User: The target is a eukaryotic ribonuclease H.

Target sequence: MAPKKSAHIYTDGACSNNGRGEGARAGIGVYWPGNSRNNISEPLSDGRQTNQRAEIIAASEGIKQARSQGYEQVTVYTDSQYVKNAAESWIPNWERSGWSKPVVNRDEFMDLRDSMEGIQVRFEKVPSADNEADPLAKEGARK

Starting minibinder: QYENRFDVLEGMQQSLREIFEALEGGFSPETLRRLERQHAELARAYNRLSARTREEYRSIYEQMANALSALEAAQ

The two are predicted to dock like this:
Amino acid sequence: MAPKKSAHIYTDGACSNNGRGEGARAGIGVYWPGNSRNNISEPLSDGRQTNQRAEIIAASEGIKQARSQGYEQVTVYTDSQYVKNAAESWIPNWERSGWSKPVVNRDEFMDLRDSMEGIQVRFEKVPSADNEADPLAKEGARK
Amino acid sequence: QYENRFDVLEGMQQSLREIFEALEGGFSPETLRRLERQHAELARAYNRLSARTREEYRSIYEQMANALSALEAAQ
Repeated sequence: MAPKKSAHIYTDGACSNNGRGEGARAGIGVYWPGNSRNNISEPLSDGRQTNQRAEIIAASEGIKQARSQGYEQVTVYTDSQYVKNAAESWIPNWERSGWSKPVVNRDEFMDLRDSMEGIQVRFEKVPSADNEADPLAKEGARK
Repeated sequence: QYENRFDVLEGMQQSLREIFEALEGGFSPETLRRLERQHAELARAYNRLSARTREEYRSIYEQMANALSALEAAQ
């Protein structure tokens, strides 16, 4: 019997001033250990430029990527307690209520919810210093 | 009551802890009403902070707001 096809990925958001006095610039990073062709390093192209939004989008894009490649399971390593709390607690409660209560970053969280359909997803918290996606997210924010 | 930026930060951190405890262990309607009042006070205090401080505290503020939203949804 073949084991389930499983991926392990790191995701991170970054947000910083570009040093020109122009406002915040955010980016996302997705790191694939042993498969750098899949790595993502992109700017956050529209919407509010915040670290929180970038963290959600990085997670959803990595999960979509794993799902599109036929993975049955994905473990997402993140330093974002915000994303982990949302995935494990907040989204289940919002689903139960039909999303009837106000939600900050609602569209991004709904996209995250959608990305987890059809794939088993686990979130693991790692220290920021151990998040291999951090350089990709910072580079993405500069693009 | 929340008269400086450090009192606001501490208050938001404490509110977030209480909301997580309620999400995990259950809560009474009275507890939810108390947390909602606390949130309203913290939101007013947060909005009186400078724009720079609000940006610095955005992460904890959004976490507190969404955690309360999830608690209300769990009722």

Expert: All structures here are computed rather than measured, as is every verdict on whether a mutation strengthens, weakens or maintains binding.

User: What does N66M do to the binder?

Expert: N66M is predicted to destabilize the complex severely. N66, in the binder's third helix, rests against the target's W90, W94 and V104 and hydrogen-bonds to the V104 backbone. With methionine, no reliable binding arrangement emerges, probably because this longer side chain cannot replace the amide's hydrogen bond.

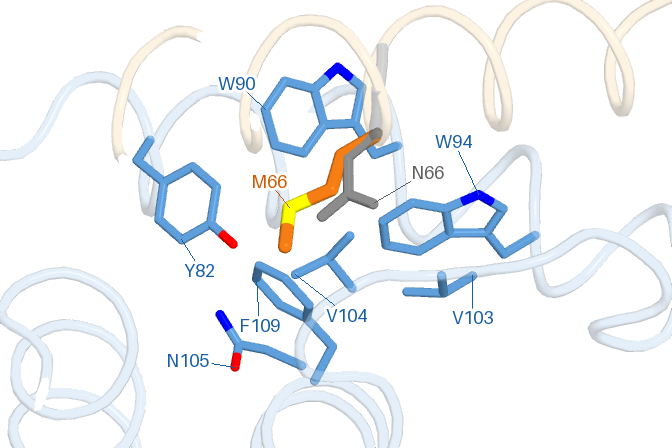
N66M laid onto the earlier design's pose, with the old side chain gray, the new one orange and target residues, including W90, W94 and V104, blue. Here and below, any dashes link polar atoms that lie close in one sampled model; the text counts only contacts that most of the models share.

User: What about A70G, one turn along?

Expert: Computed binding goes down sharply with A70G. The alanine's methyl group touches target W90, and without it the binder's placement becomes uncertain. Glycine likely costs both that contact and some helix stability.

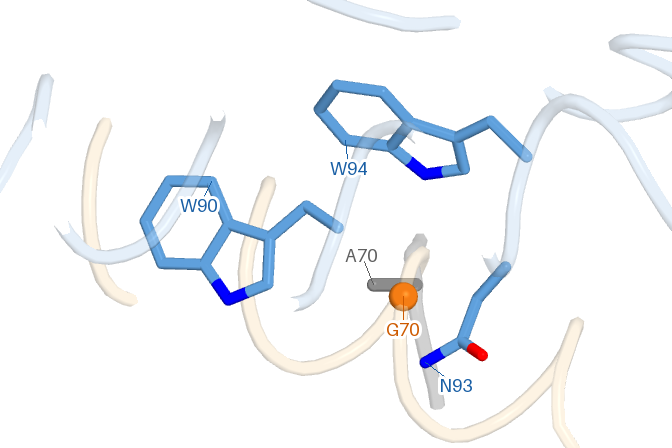
A70G with target W90, N93 and W94.

User: And F20A, in the first helix?

Expert: F20A is predicted to stabilize the complex greatly, making this the best design so far. F20 lies against target N85 and W90, whereas alanine makes no lasting contact. Binder E62 also loses its hydrogen bond to target N105, and binder Q63 its contact with W90. These losses don't explain the gain, though the bulky ring may hinder the third helix from settling.

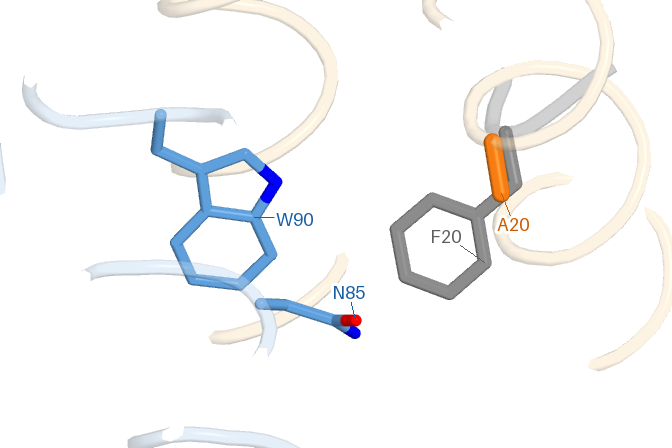
F20A with target N85 and W90.

User: With F20A in place, what does Q75Y do?

Expert: Q75Y is predicted to be harmless, with no clear benefit, and is not kept. Neither glutamine nor tyrosine at the binder's C-terminus holds a contact with the target.

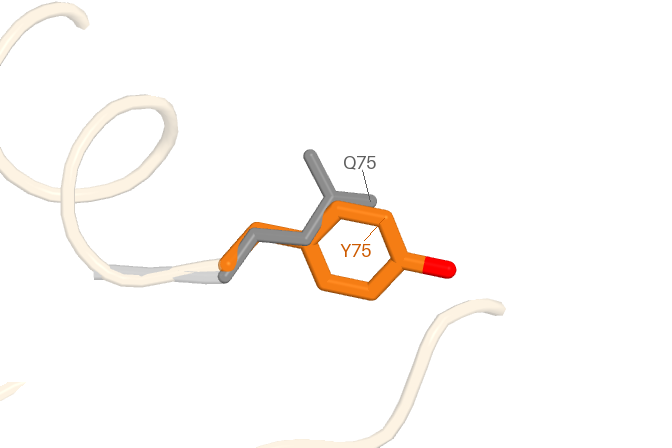
Q75Y, with no target residue near enough to draw.

User: How does E55K fare in the binder's third helix?

Expert: Computed binding stays about level with E55K, so the glutamate remains. It has no persistent target contact here, and lysine only grazes the target loop at G19 and G21. Binder A70 gains contact with target W94, and binder R58 no longer sits near the like-charged target R48, to little net effect.

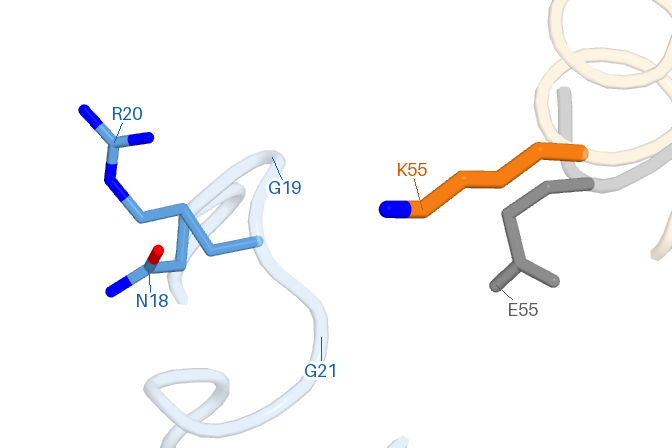
E55K beside target N18, G19, R20 and G21.

User: What happens with A67W?

Expert: A67W is predicted to be very harmful. The alanine sits against target W90, and the tryptophan design has no dependable docking position. There is probably too little room for a large ring.

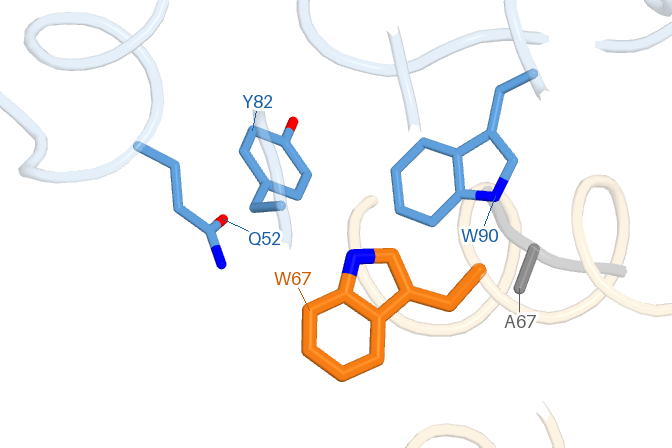
A67W with target Q52, Y82 and W90.

User: And S59D?

Expert: Computed binding goes up with S59D, and F20A/S59D becomes the best design so far. Serine touches and hydrogen-bonds to target Q52. Aspartate keeps the contact without that bond, while binder Q63 gains a hydrogen bond to Q52 and binder A70 reaches target W94. The helix may sit better as a whole, and a negative charge may suit the target's nearby arginines.

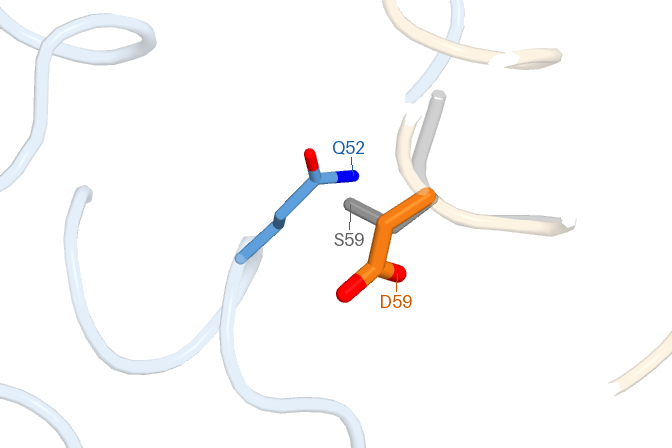
S59D with target Q52.

User: What does N66E do on that background?

Expert: N66E is predicted to destabilize the complex strongly. Asparagine's fit among target W90, W94 and V104 gives way to an uncertain pose. Glutamate is longer, lacks the amide's hydrogen-bond donor and would put a charge in largely nonpolar surroundings, any of which could matter.

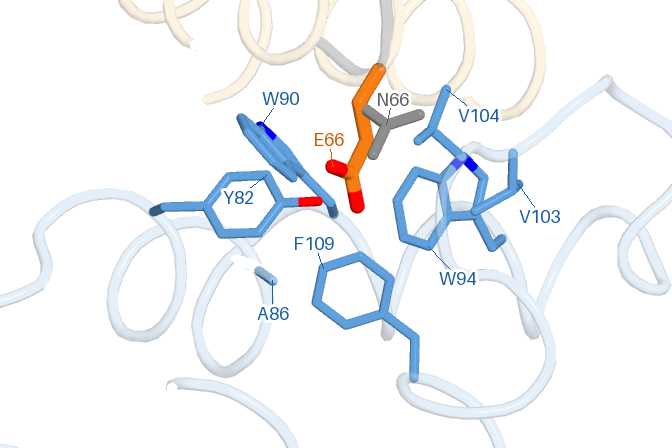
N66E laid onto the earlier design's pose, with target residues including W90, W94 and V104.

User: And N66V?

Expert: With N66V, computed binding goes down steeply, and no convincing complex forms. Valine is near asparagine in size, but it is branched close to the backbone and cannot hydrogen-bond to target V104. Hydrophobicity alone seems insufficient beside the target's tryptophans.

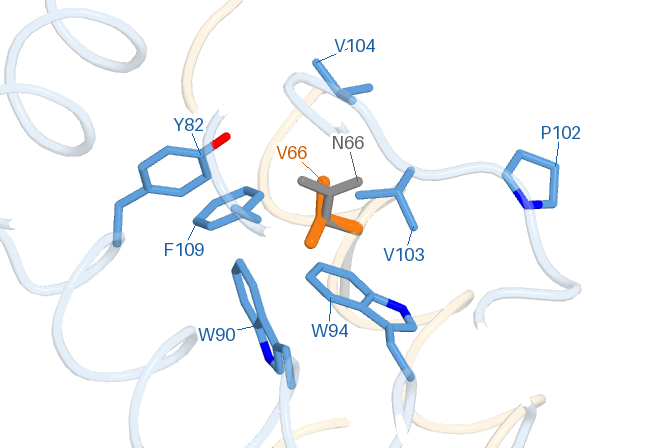
N66V laid onto the earlier design's pose, with target residues including W90, W94 and V104.

User: What is the effect of S69E?

Expert: S69E is predicted to do substantial harm. The serine nestles against target W94 and hydrogen-bonds to both W94 and the backbone of target P102. Glutamate leaves the binder without a well-defined position, presumably because it is too long and cannot donate a hydrogen bond as the hydroxyl does.

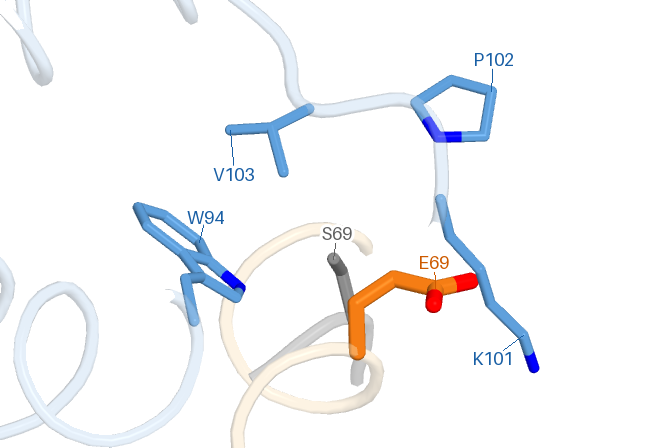
S69E with target W94, K101, P102 and V103.

User: What about A70M?

Expert: Computed binding goes far down with A70M. In the best design so far, A70 touches both target W90 and W94, while methionine yields no trustworthy pose. Taken with the glycine result, this suggests a space that fits a methyl group and little more.

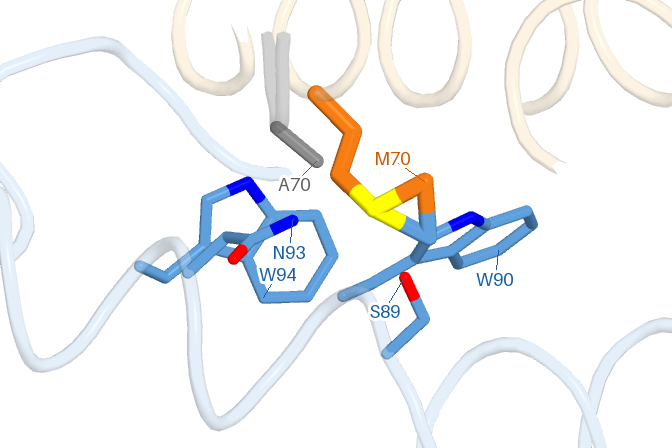
A70M with target S89, W90, N93 and W94.

User: How does D59R compare?

Expert: D59R is predicted to be harmful, so aspartate stays. Arginine still touches target Q52, adding a backbone hydrogen bond with it and a salt bridge to the target's E55, and binder R58 gains contact with target T50. However, binder Q63 loses its bond to Q52, and binder A70 its contact with target W94. Both arrived with aspartate, so the long, positive side chain may undo that seating.

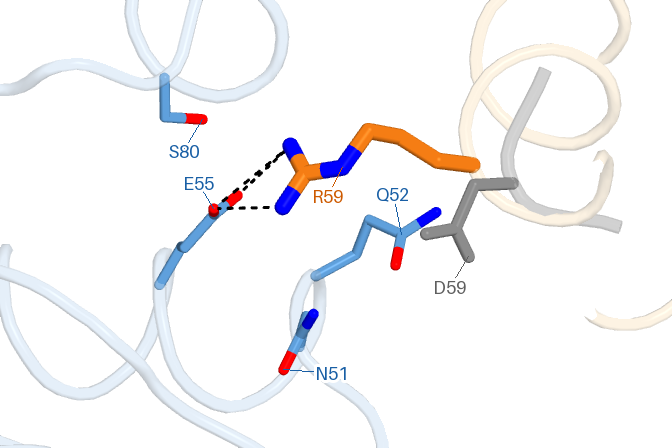
D59R with target N51, Q52, E55 and S80.

User: What does A67M do?

Expert: A67M is predicted to destabilize the complex. Methionine lies against target W90 as alanine does, but binder Q63 loses its hydrogen bond to target Q52. The extra bulk may nudge the helix out of place.

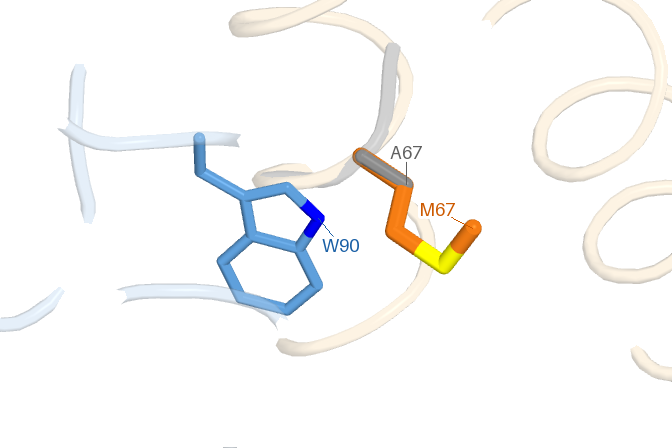
A67M with target W90.

User: And A67L?

Expert: A67L sends computed binding down a long way. In place of alanine's close contact with target W90, there is no reliable pose. Like tryptophan, leucine probably crowds this spot, and it is less able than methionine to bend aside.

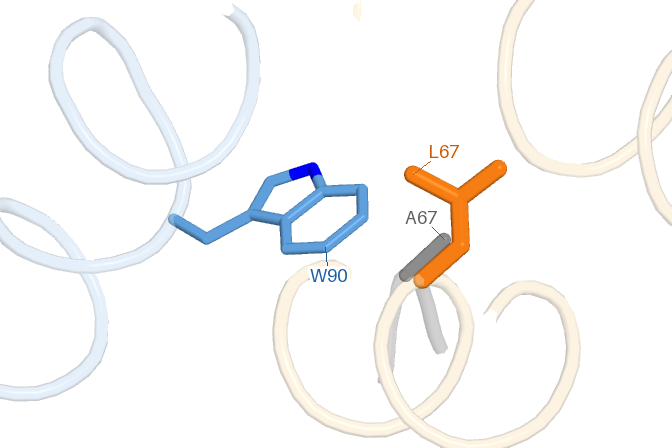
A67L with target W90.

User: How about N66Q?

Expert: N66Q is predicted to be highly harmful. Glutamine keeps the amide and adds just a methylene, yet the binder no longer docks convincingly. Together with the other replacements, this suggests that bonding to the target's V104 backbone while fitting against W90 and W94 takes both asparagine's chemistry and its length.

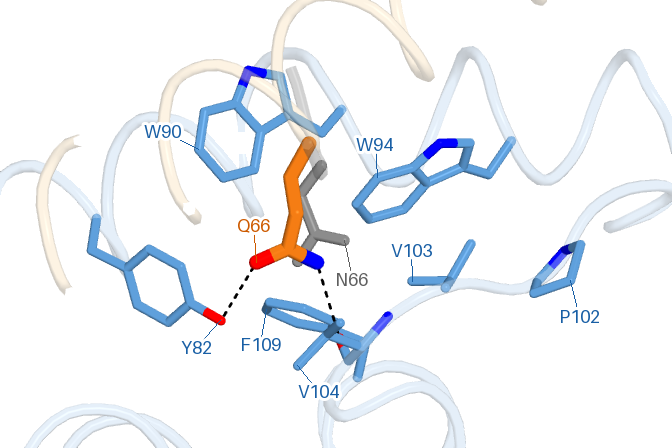
N66Q laid onto the earlier design's pose, with target residues including W90, W94 and V104.

User: What happens with Q63E?

Expert: Q63E is predicted to be helpful, and F20A/S59D/Q63E is now the best design so far. Glutamine hydrogen-bonds to target Q52 and touches target Y82. Glutamate gives up the bond and lies against both Y82 and target W90. Contact with this aromatic pair may be worth more than the bond.

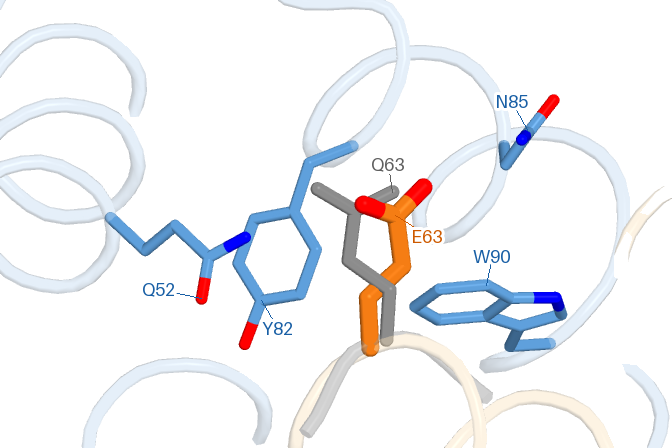
Q63E with target Q52, Y82, N85 and W90.

User: And E63Y from there?

Expert: E63Y is predicted to be neutral, so glutamate is retained. Tyrosine keeps the contacts with target Y82 and W90 and adds a hydrogen bond to target N85, without clear gain. That such different residues do equally well suggests the shared packing matters more than charge.

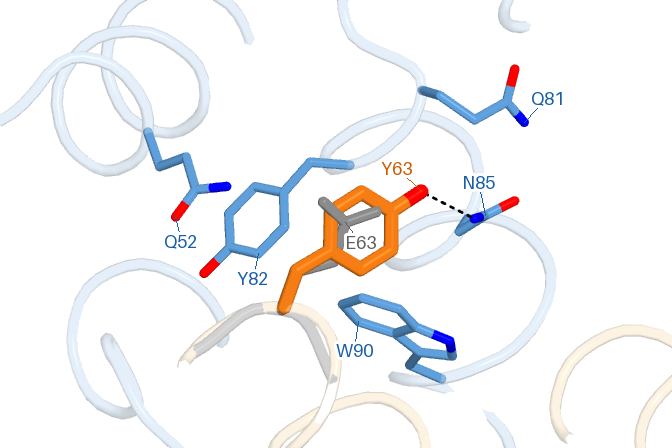
E63Y with target Q52, Q81, Y82, N85 and W90.

User: What does E56Q do?

Expert: Computed binding is essentially unchanged by E56Q, which is not carried forward. Glutamate and glutamine both merely brush target R20, so the charge at this spot seems to count for little.

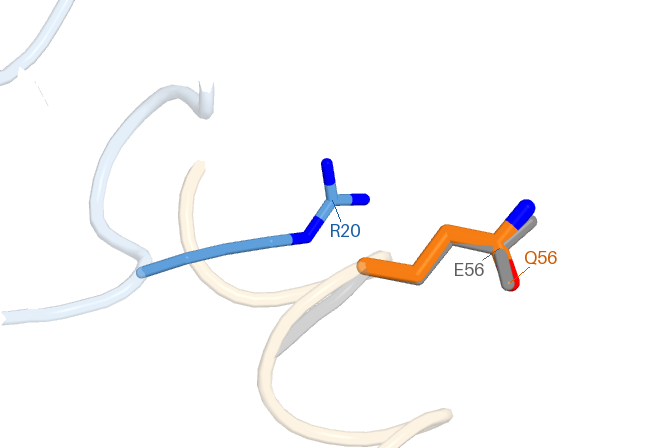
E56Q with target R20.

User: Which design is best overall?

Expert: F20A/S59D/Q63E, which is predicted to bind far better than the starting design, with a confidently modelled interface.

Its sequence is: QYENRFDVLEGMQQSLREIAEALEGGFSPETLRRLERQHAELARAYNRLSARTREEYRDIYEEMANALSALEAAQ

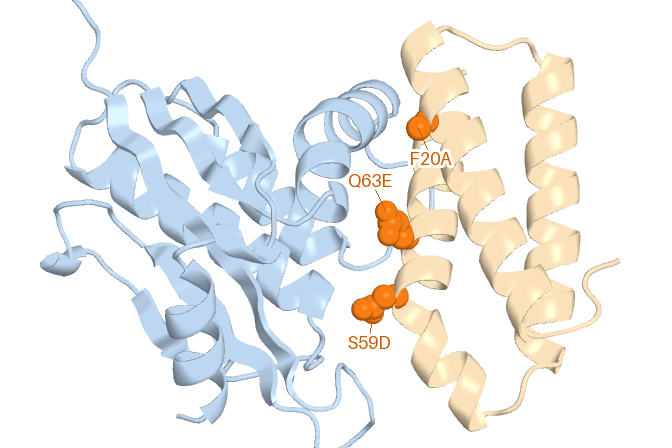
The whole final complex, with the target pale blue, the binder pale orange and the side chains that differ from the start as orange spheres.

User: What does this target want from a binder?

Expert: The predictions favor a helix laid closely across the target's W90 and W94 and the loop from K101 to V104. Binder positions 66, 67, 69 and 70 carry this core. Asparagine at 66 bonds to the target's V104 backbone and, in the final model, to Y82. Serine at 69 bonds to target W94 and the P102 backbone, and alanines at 67 and 70 fit against the tryptophans.

Around the core, the predictions favor aspartate at binder 59, which in the final model hydrogen-bonds to target N18 and Q52. At binder 63, they favor glutamate or tyrosine against target Y82 and W90, and at binder 20, alanine over phenylalanine. Binder E62 forms a salt bridge with target R48, and binder E72, A73 and A74 extend the contact, though none of these is tested by mutation. Binder positions 55, 56 and 75 tolerate the changes tried.

The predictions argue against replacing binder N66, even with glutamine, and against glutamate at 69, larger side chains at 67 or 70, glycine at 70 and arginine at 59.